The target is the bacterial UPF0225 protein HHL28_13285.

Target sequence: MDTCPCGSGRAYAQCCEPYLAGAAVPPTPEALMRSRYSAFAVNNIDYLEQTLLPETRADFNKAEVDQWSKEATWTGLDVRATEGGGEDDTEGWVEFVAKFRMQGKDLVHHETSRFQKAEGRWWYVDGIMGQRPRRVEKVGRNDPCPCGSGKKYKKCHGA

Starting binder: NIAKELGISEYELRINLYHFLPKRYEKGLSGFSKKEVRILKLLKRYQRQGIYKNMAKEKVEKIKAQ

Co-folded model of the target and the binder:
Amino acid sequence: MDTCPCGSGRAYAQCCEPYLAGAAVPPTPEALMRSRYSAFAVNNIDYLEQTLLPETRADFNKAEVDQWSKEATWTGLDVRATEGGGEDDTEGWVEFVAKFRMQGKDLVHHETSRFQKAEGRWWYVDGIMGQRPRRVEKVGRNDPCPCGSGKKYKKCHGA
Amino acid sequence: NIAKELGISEYELRINLYHFLPKRYEKGLSGFSKKEVRILKLLKRYQRQGIYKNMAKEKVEKIKAQ
Repeated sequence: MDTCPCGSGRAYAQCCEPYLAGAAVPPTPEALMRSRYSAFAVNNIDYLEQTLLPETRADFNKAEVDQWSKEATWTGLDVRATEGGGEDDTEGWVEFVAKFRMQGKDLVHHETSRFQKAEGRWWYVDGIMGQRPRRVEKVGRNDPCPCGSGKKYKKCHGA
Repeated sequence: NIAKELGISEYELRINLYHFLPKRYEKGLSGFSKKEVRILKLLKRYQRQGIYKNMAKEKVEKIKAQ
């Protein structure tokens, strides 16, 4: 009935809800990433912690993340690209832009996240801001820098 | 070098400086204060936990003001 917060265009019940409820495991890095955005949007902080690699959870501050999740208005998600993460892969990448509003300001988070498959499921591992660096020779000097700064490549990472 | 000490690339360091420590970004990559290192460590933790760093802007500003 309600559209999923993750921006897939599918109903929440047919998209991220089964993952957040623990009824199913996300089958790909993209599905996991969309479900993590939905978890922020519905304030399911346990899911955010549970989808991290176990070794990165030790200093996860649920109260802090809960507060920030509640303070934000979640305004959209755009999945830009995926790499790897197929049935036979053990690593995958998802480039996305998460959009939210806090304290009257519209904010974006542009990230390329890395995921690993272990014990039959995908885990969030880490990521970088913006696009993953590609071959330097493939980015034109006047192209936007893949880091998401808004500067031309020649004025940022191409300098 | 601070990027090696933090276990991040120089690329990640420059992105974090640009967004959260712009005066440091303009000054270069040496002579980091304890406060600046604390902020960079905090940003690394958020990145590894999939927390959208701009949600933490107020916390970072409070650290800068101390």

All structures and outcomes here come from computation, not from measurement.

The first candidate, I15N/K53F, is predicted to favor binding. The binder's Ile15 lay against the target's Met129, Cys147 and His157; Asn15 trades that nonpolar contact for a hydrogen bond to the Met129 backbone. Phe53 leaves Met129 and only grazes His109. The hydrogen bond is the likelier source of the gain, though untested alone. Both changes enter the current lead.

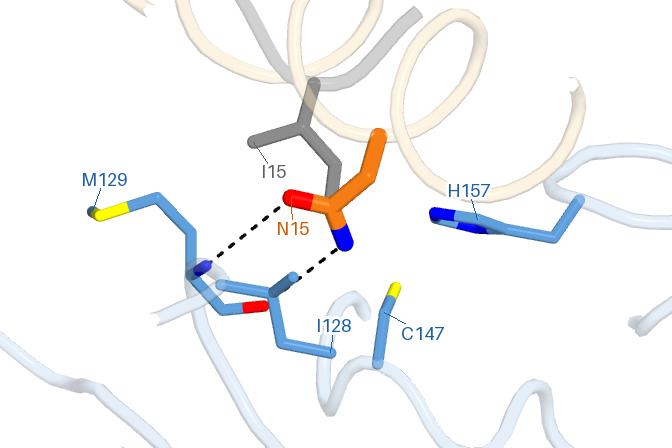
I15N near Ile128, Met129, Cys147 and His157, with the old side chain gray, the new one orange and target residues blue. Only one of the repeated predictions is pictured each time, with dashes for its possible hydrogen bonds; only those that persist from model to model count as bonds in the text.

Predicted affinity after Y11F/Y52G stands far below that of the current lead. Phe11 keeps the target's Pro133 and His157 and adds Ile128. The binder's Tyr52, however, reached from a loop into a largely aromatic target pocket of Phe40, Trp74, Phe96, Ala98, Phe100 and His109. Glycine leaves it empty, which probably explains the loss.

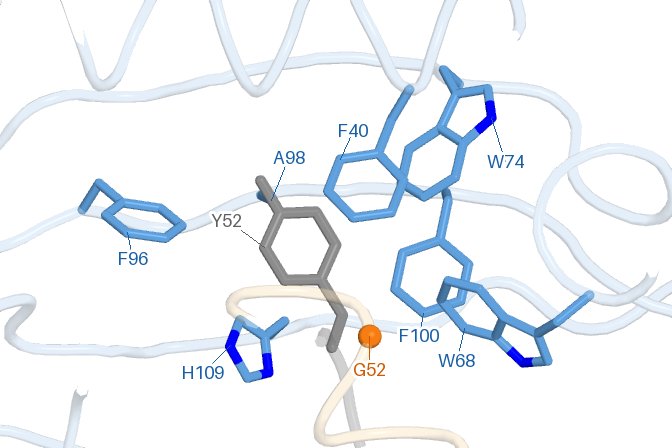
Y52G with the target's Phe40, Trp74, Phe96, Phe100 and His109.

Next is R14H/Y18F, modelled as an equivalent binder. His14 settles against the target's His157, which Arg14 only brushed, and Phe18 meets Ser149 just as the tyrosine did. The hydroxyl seems dispensable, but neither change is kept.

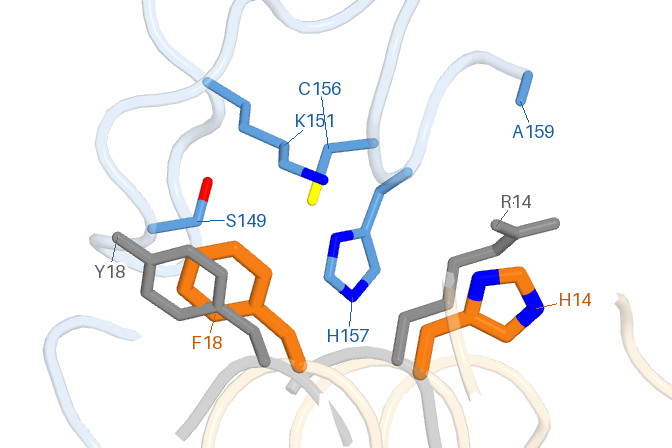
R14H/Y18F near the target's Ser149, Lys151 and His157.

Computed affinity after Y11L/A56G is sharply reduced. Leu11 holds the target's Pro133 but exchanges His157 for Arg134. Gly56 loses the alanine's contact with the target's Trp68, and the binder shifts. Glycine may also loosen its helix, though either change could be responsible.

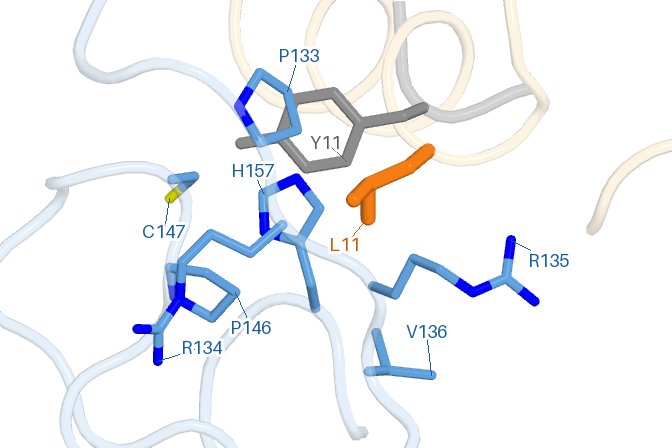
Y11L near the target's Pro133, Arg134 and His157.

With Y52T/M55F, predicted binding is much weaker than that of the current lead. Thr52 reaches only Trp74 and His109 of the target pocket. Met55 spanned the target's Phe40, Trp68, Trp74, Phe100 and Met102, whereas Phe55 retains just Trp68. Threonine is probably too small to anchor this region.

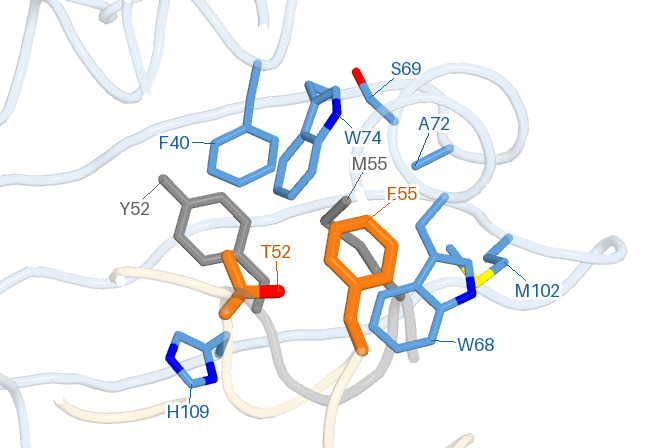
Y52T/M55F with the target's Phe40, Trp68, Trp74, Met102 and His109.

Y11N/R14M/I51V is strongly unfavorable in the prediction. Met14 gains the target's His157, but Asn11 loses it, and the shorter Val51 keeps Trp68 while giving up Val65. The binder's Gln49 also loses hydrogen bonds to Arg36 and Thr56. Small losses may be adding up.

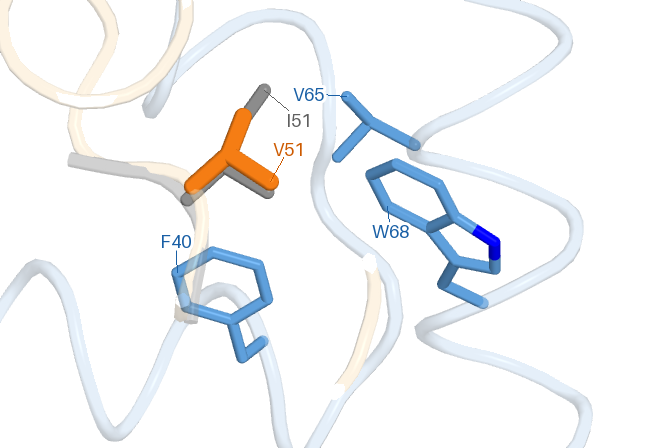
I51V beside the target's Phe40, Val65 and Trp68.

After R45D/Q47M/M55R, expected affinity falls well below the current lead's, and no reliable placement of the binder emerges. Arg45 formed a salt bridge with the target's Asp59, which aspartate would repel. Gln47 made backbone hydrogen bonds to Tyr124 and Gly127, which methionine could in principle retain. Arg55 would push a charge into the hydrophobic patch that Met55 occupied. The charge changes are the natural suspects.

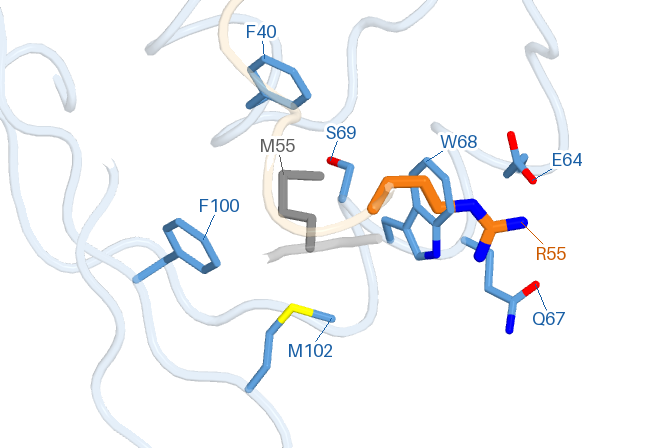
M55R laid onto the earlier design's pose, near the target's Phe40, Trp68, Phe100 and Met102.

The R45Q/Y52S candidate is modelled as a badly impaired binder. Gln45 preserves the hydrogen bond to the target's Asp59 backbone but cannot form the salt bridge. As the binder shifts, Ser52 ends up against Phe40, Val65 and Trp68, away from most of the pocket. Again, losing the ring looks costly.

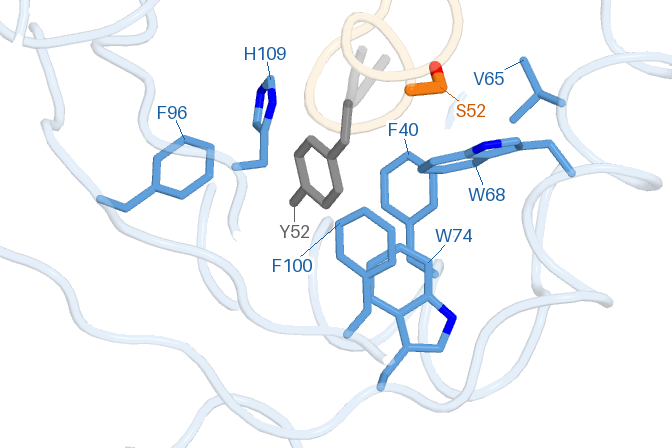
Y52S with the target's Phe40, Val65, Trp68, Trp74 and Phe100.

Predicted affinity after G50N/A56L/K59I is reduced. Where glycine hardly met the target, Asn50 hydrogen-bonds to Arg36, Glu111 and Tyr124. But Leu56 loses Trp68, Ile59 loses the lysine's salt bridge to Glu64, and the binder's Gln47 lets go of Gly127. The new bonds apparently cannot cover those losses.

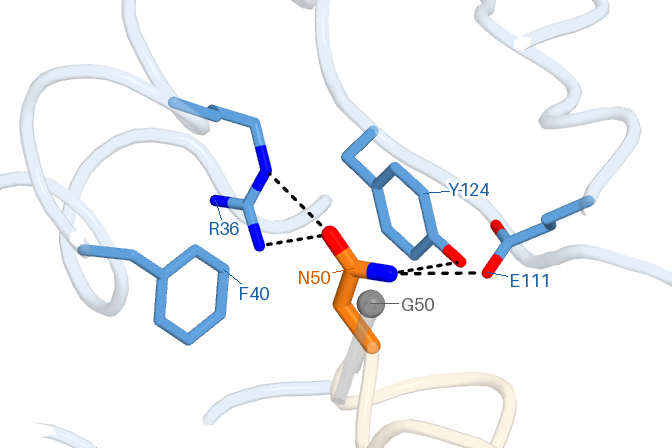
G50N among the target's Arg36, Phe40, Glu111 and Tyr124.

For Y46K/Y52W, computed binding is on par with the current lead. Lys46 drops the tyrosine's contact with the target's Trp68. Trp52 retains most of the pocket, missing Phe96 but adding Tyr37 and Trp68. A larger ring seems to fit, although a gain here could mask a loss at 46. Neither is carried forward.

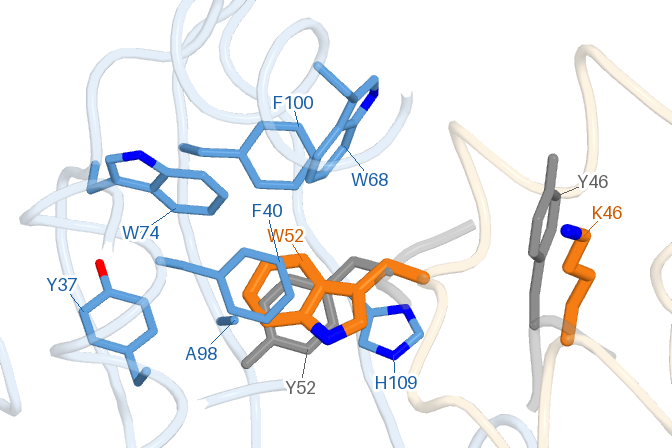
Y52W/Y46K with the target's Tyr37, Phe40, Trp68, Trp74 and Phe100.

Y25L/R45P/Y52Q is predicted to be highly unfavorable. Leu25 removes only a glancing contact with the target's Lys155 and Cys156. Pro45 still touches Asp59, but without the salt bridge or hydrogen bond, and may distort its helix. Gln52 keeps only Phe40 as the binder shifts, suggesting that a polar amide is a poor substitute for a ring.

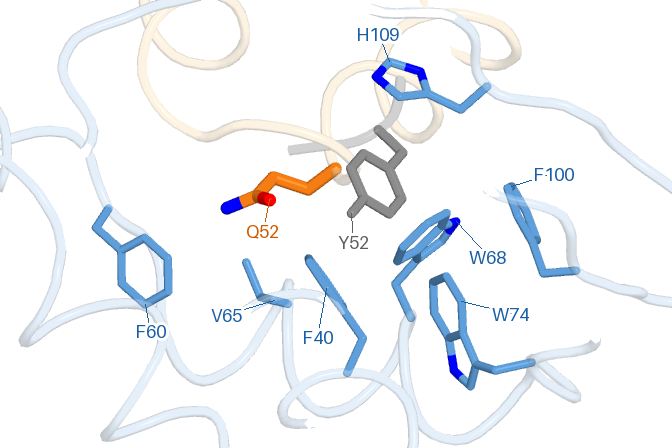
Y52Q with the target's Phe40, Trp68, Trp74 and Phe100.

Modelled affinity after Q47K/Y52F/N54P stands above the current lead's. Lys47 preserves the backbone bonds to the target's Tyr124 and Gly127, Phe52 fills the same pocket, and Pro54 lies against Phe100 and Leu107 as asparagine did. These unchanged contacts do not explain the gain. Perhaps shedding a hydroxyl suits the pocket, or proline steadies the start of its helix. All three changes are kept.

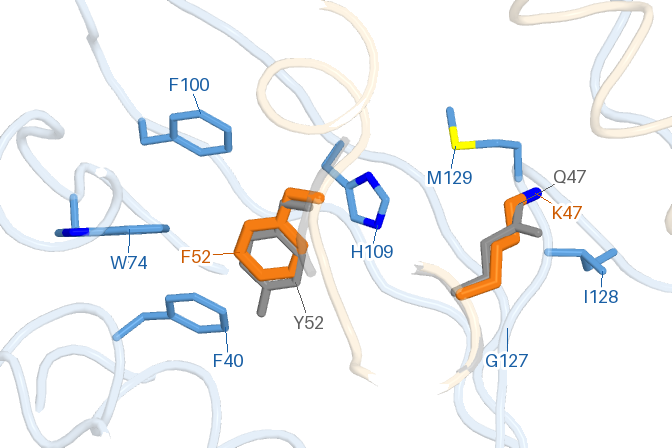
Y52F/Q47K with the target's Phe40, Trp74, Phe100, His109 and Gly127.

Q49F/F52Q/K59N gives a severely impaired binder in the prediction, with no dependable docking position. The binder's Gln49 hydrogen-bonded to the target's Thr56 and Asp59, which a phenyl ring cannot do. Gln52 removes the aromatic anchor, and Asn59 lacks the charge that paired with Glu64. Any of these could contribute.

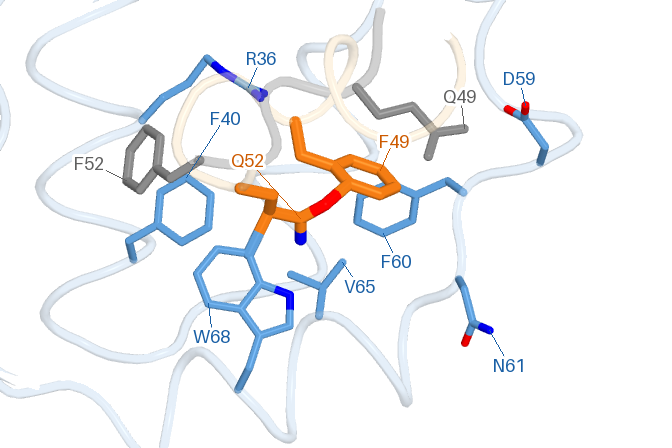
Q49F/F52Q near the target's Arg36, Phe40, Asp59, Phe60 and Trp68.

Expected affinity after G7K/M55F is essentially unchanged. Position 7 has no lasting target contact either way, and Phe55 covers the target's Trp68, Trp74, Phe100 and Met102 just as methionine did. This suggests that threonine was the main problem in Y52T/M55F. The current lead stays.

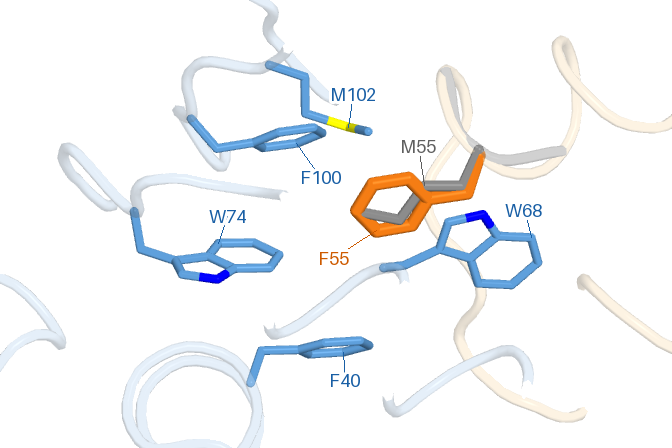
M55F against the target's Trp68, Trp74, Phe100 and Met102.

With K47R/F53K, predicted binding is stronger than that of the current lead. Arg47 keeps the backbone bonds and adds a salt bridge to the target's Glu111, plausibly through its longer reach. Lys53, the starting residue, matches the phenylalanine's backbone bond to His109 and its contact with Met129. The salt bridge is thus the likelier cause, and both changes go forward.

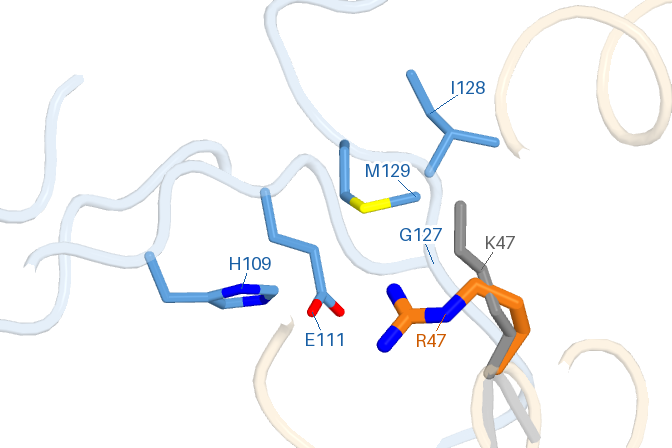
K47R near the target's His109, Glu111, Gly127 and Met129.

F20E/P54A is computed to be very unfavorable. Glu20 loses the phenylalanine's contact with the target's Met129, and the binder's His19 comes away from it too. Ala54 still meets Phe100 and Leu107. Uncovering Met129 may be the cost, as may losing proline's rigidity.

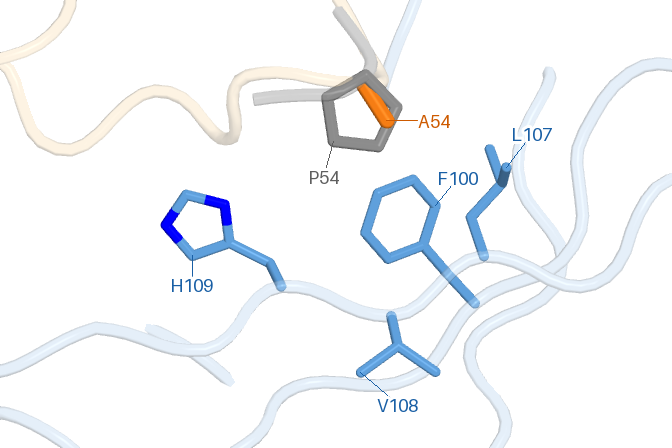
P54A beside the target's Phe100, Leu107, Val108 and His109.

The best design overall is the K47R/F53K candidate, which differs from the start by I15N/Q47R/Y52F/N54P. Its interface is confidently modelled, and its predicted binding is far better than the starting binder's.

Final binder: NIAKELGISEYELRNNLYHFLPKRYEKGLSGFSKKEVRILKLLKRYRRQGIFKPMAKEKVEKIKAQ

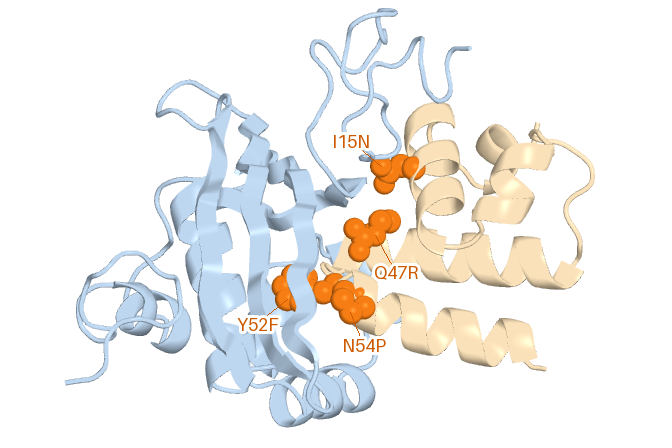
The final complex, with the target pale blue, the binder pale orange and side chains that differ from the start as orange spheres.

Above all, the predictions favor an aromatic ring at binder position 52, in the target pocket around Phe40, Trp74 and Phe100. The best design uses phenylalanine, and tyrosine and tryptophan also fit, while every candidate with a small or polar nonaromatic residue there fares much worse. Nearby, position 55 suits a bulky hydrophobe, methionine or phenylalanine, with the binder's Ile51 and Pro54 completing the nonpolar contact.

Around that core, the predictions favor positive charges facing target acids: Arg45 with Asp59, Arg47 with Glu111, and Lys59 with Glu64. They also favor hydrogen bonds from the binder's Gln49 to Thr56 and Asp59 and from Asn15 to the Met129 backbone, with Phe20 against Met129 and Tyr11 against Pro133. Positions 7, 14 and 18 look more permissive. Since changes were always tried together, individual preferences remain inferences, but the models argue against emptying the aromatic pocket, putting charge at 20 or 55, replacing Ala56 with glycine or leucine, or giving up the salt bridges.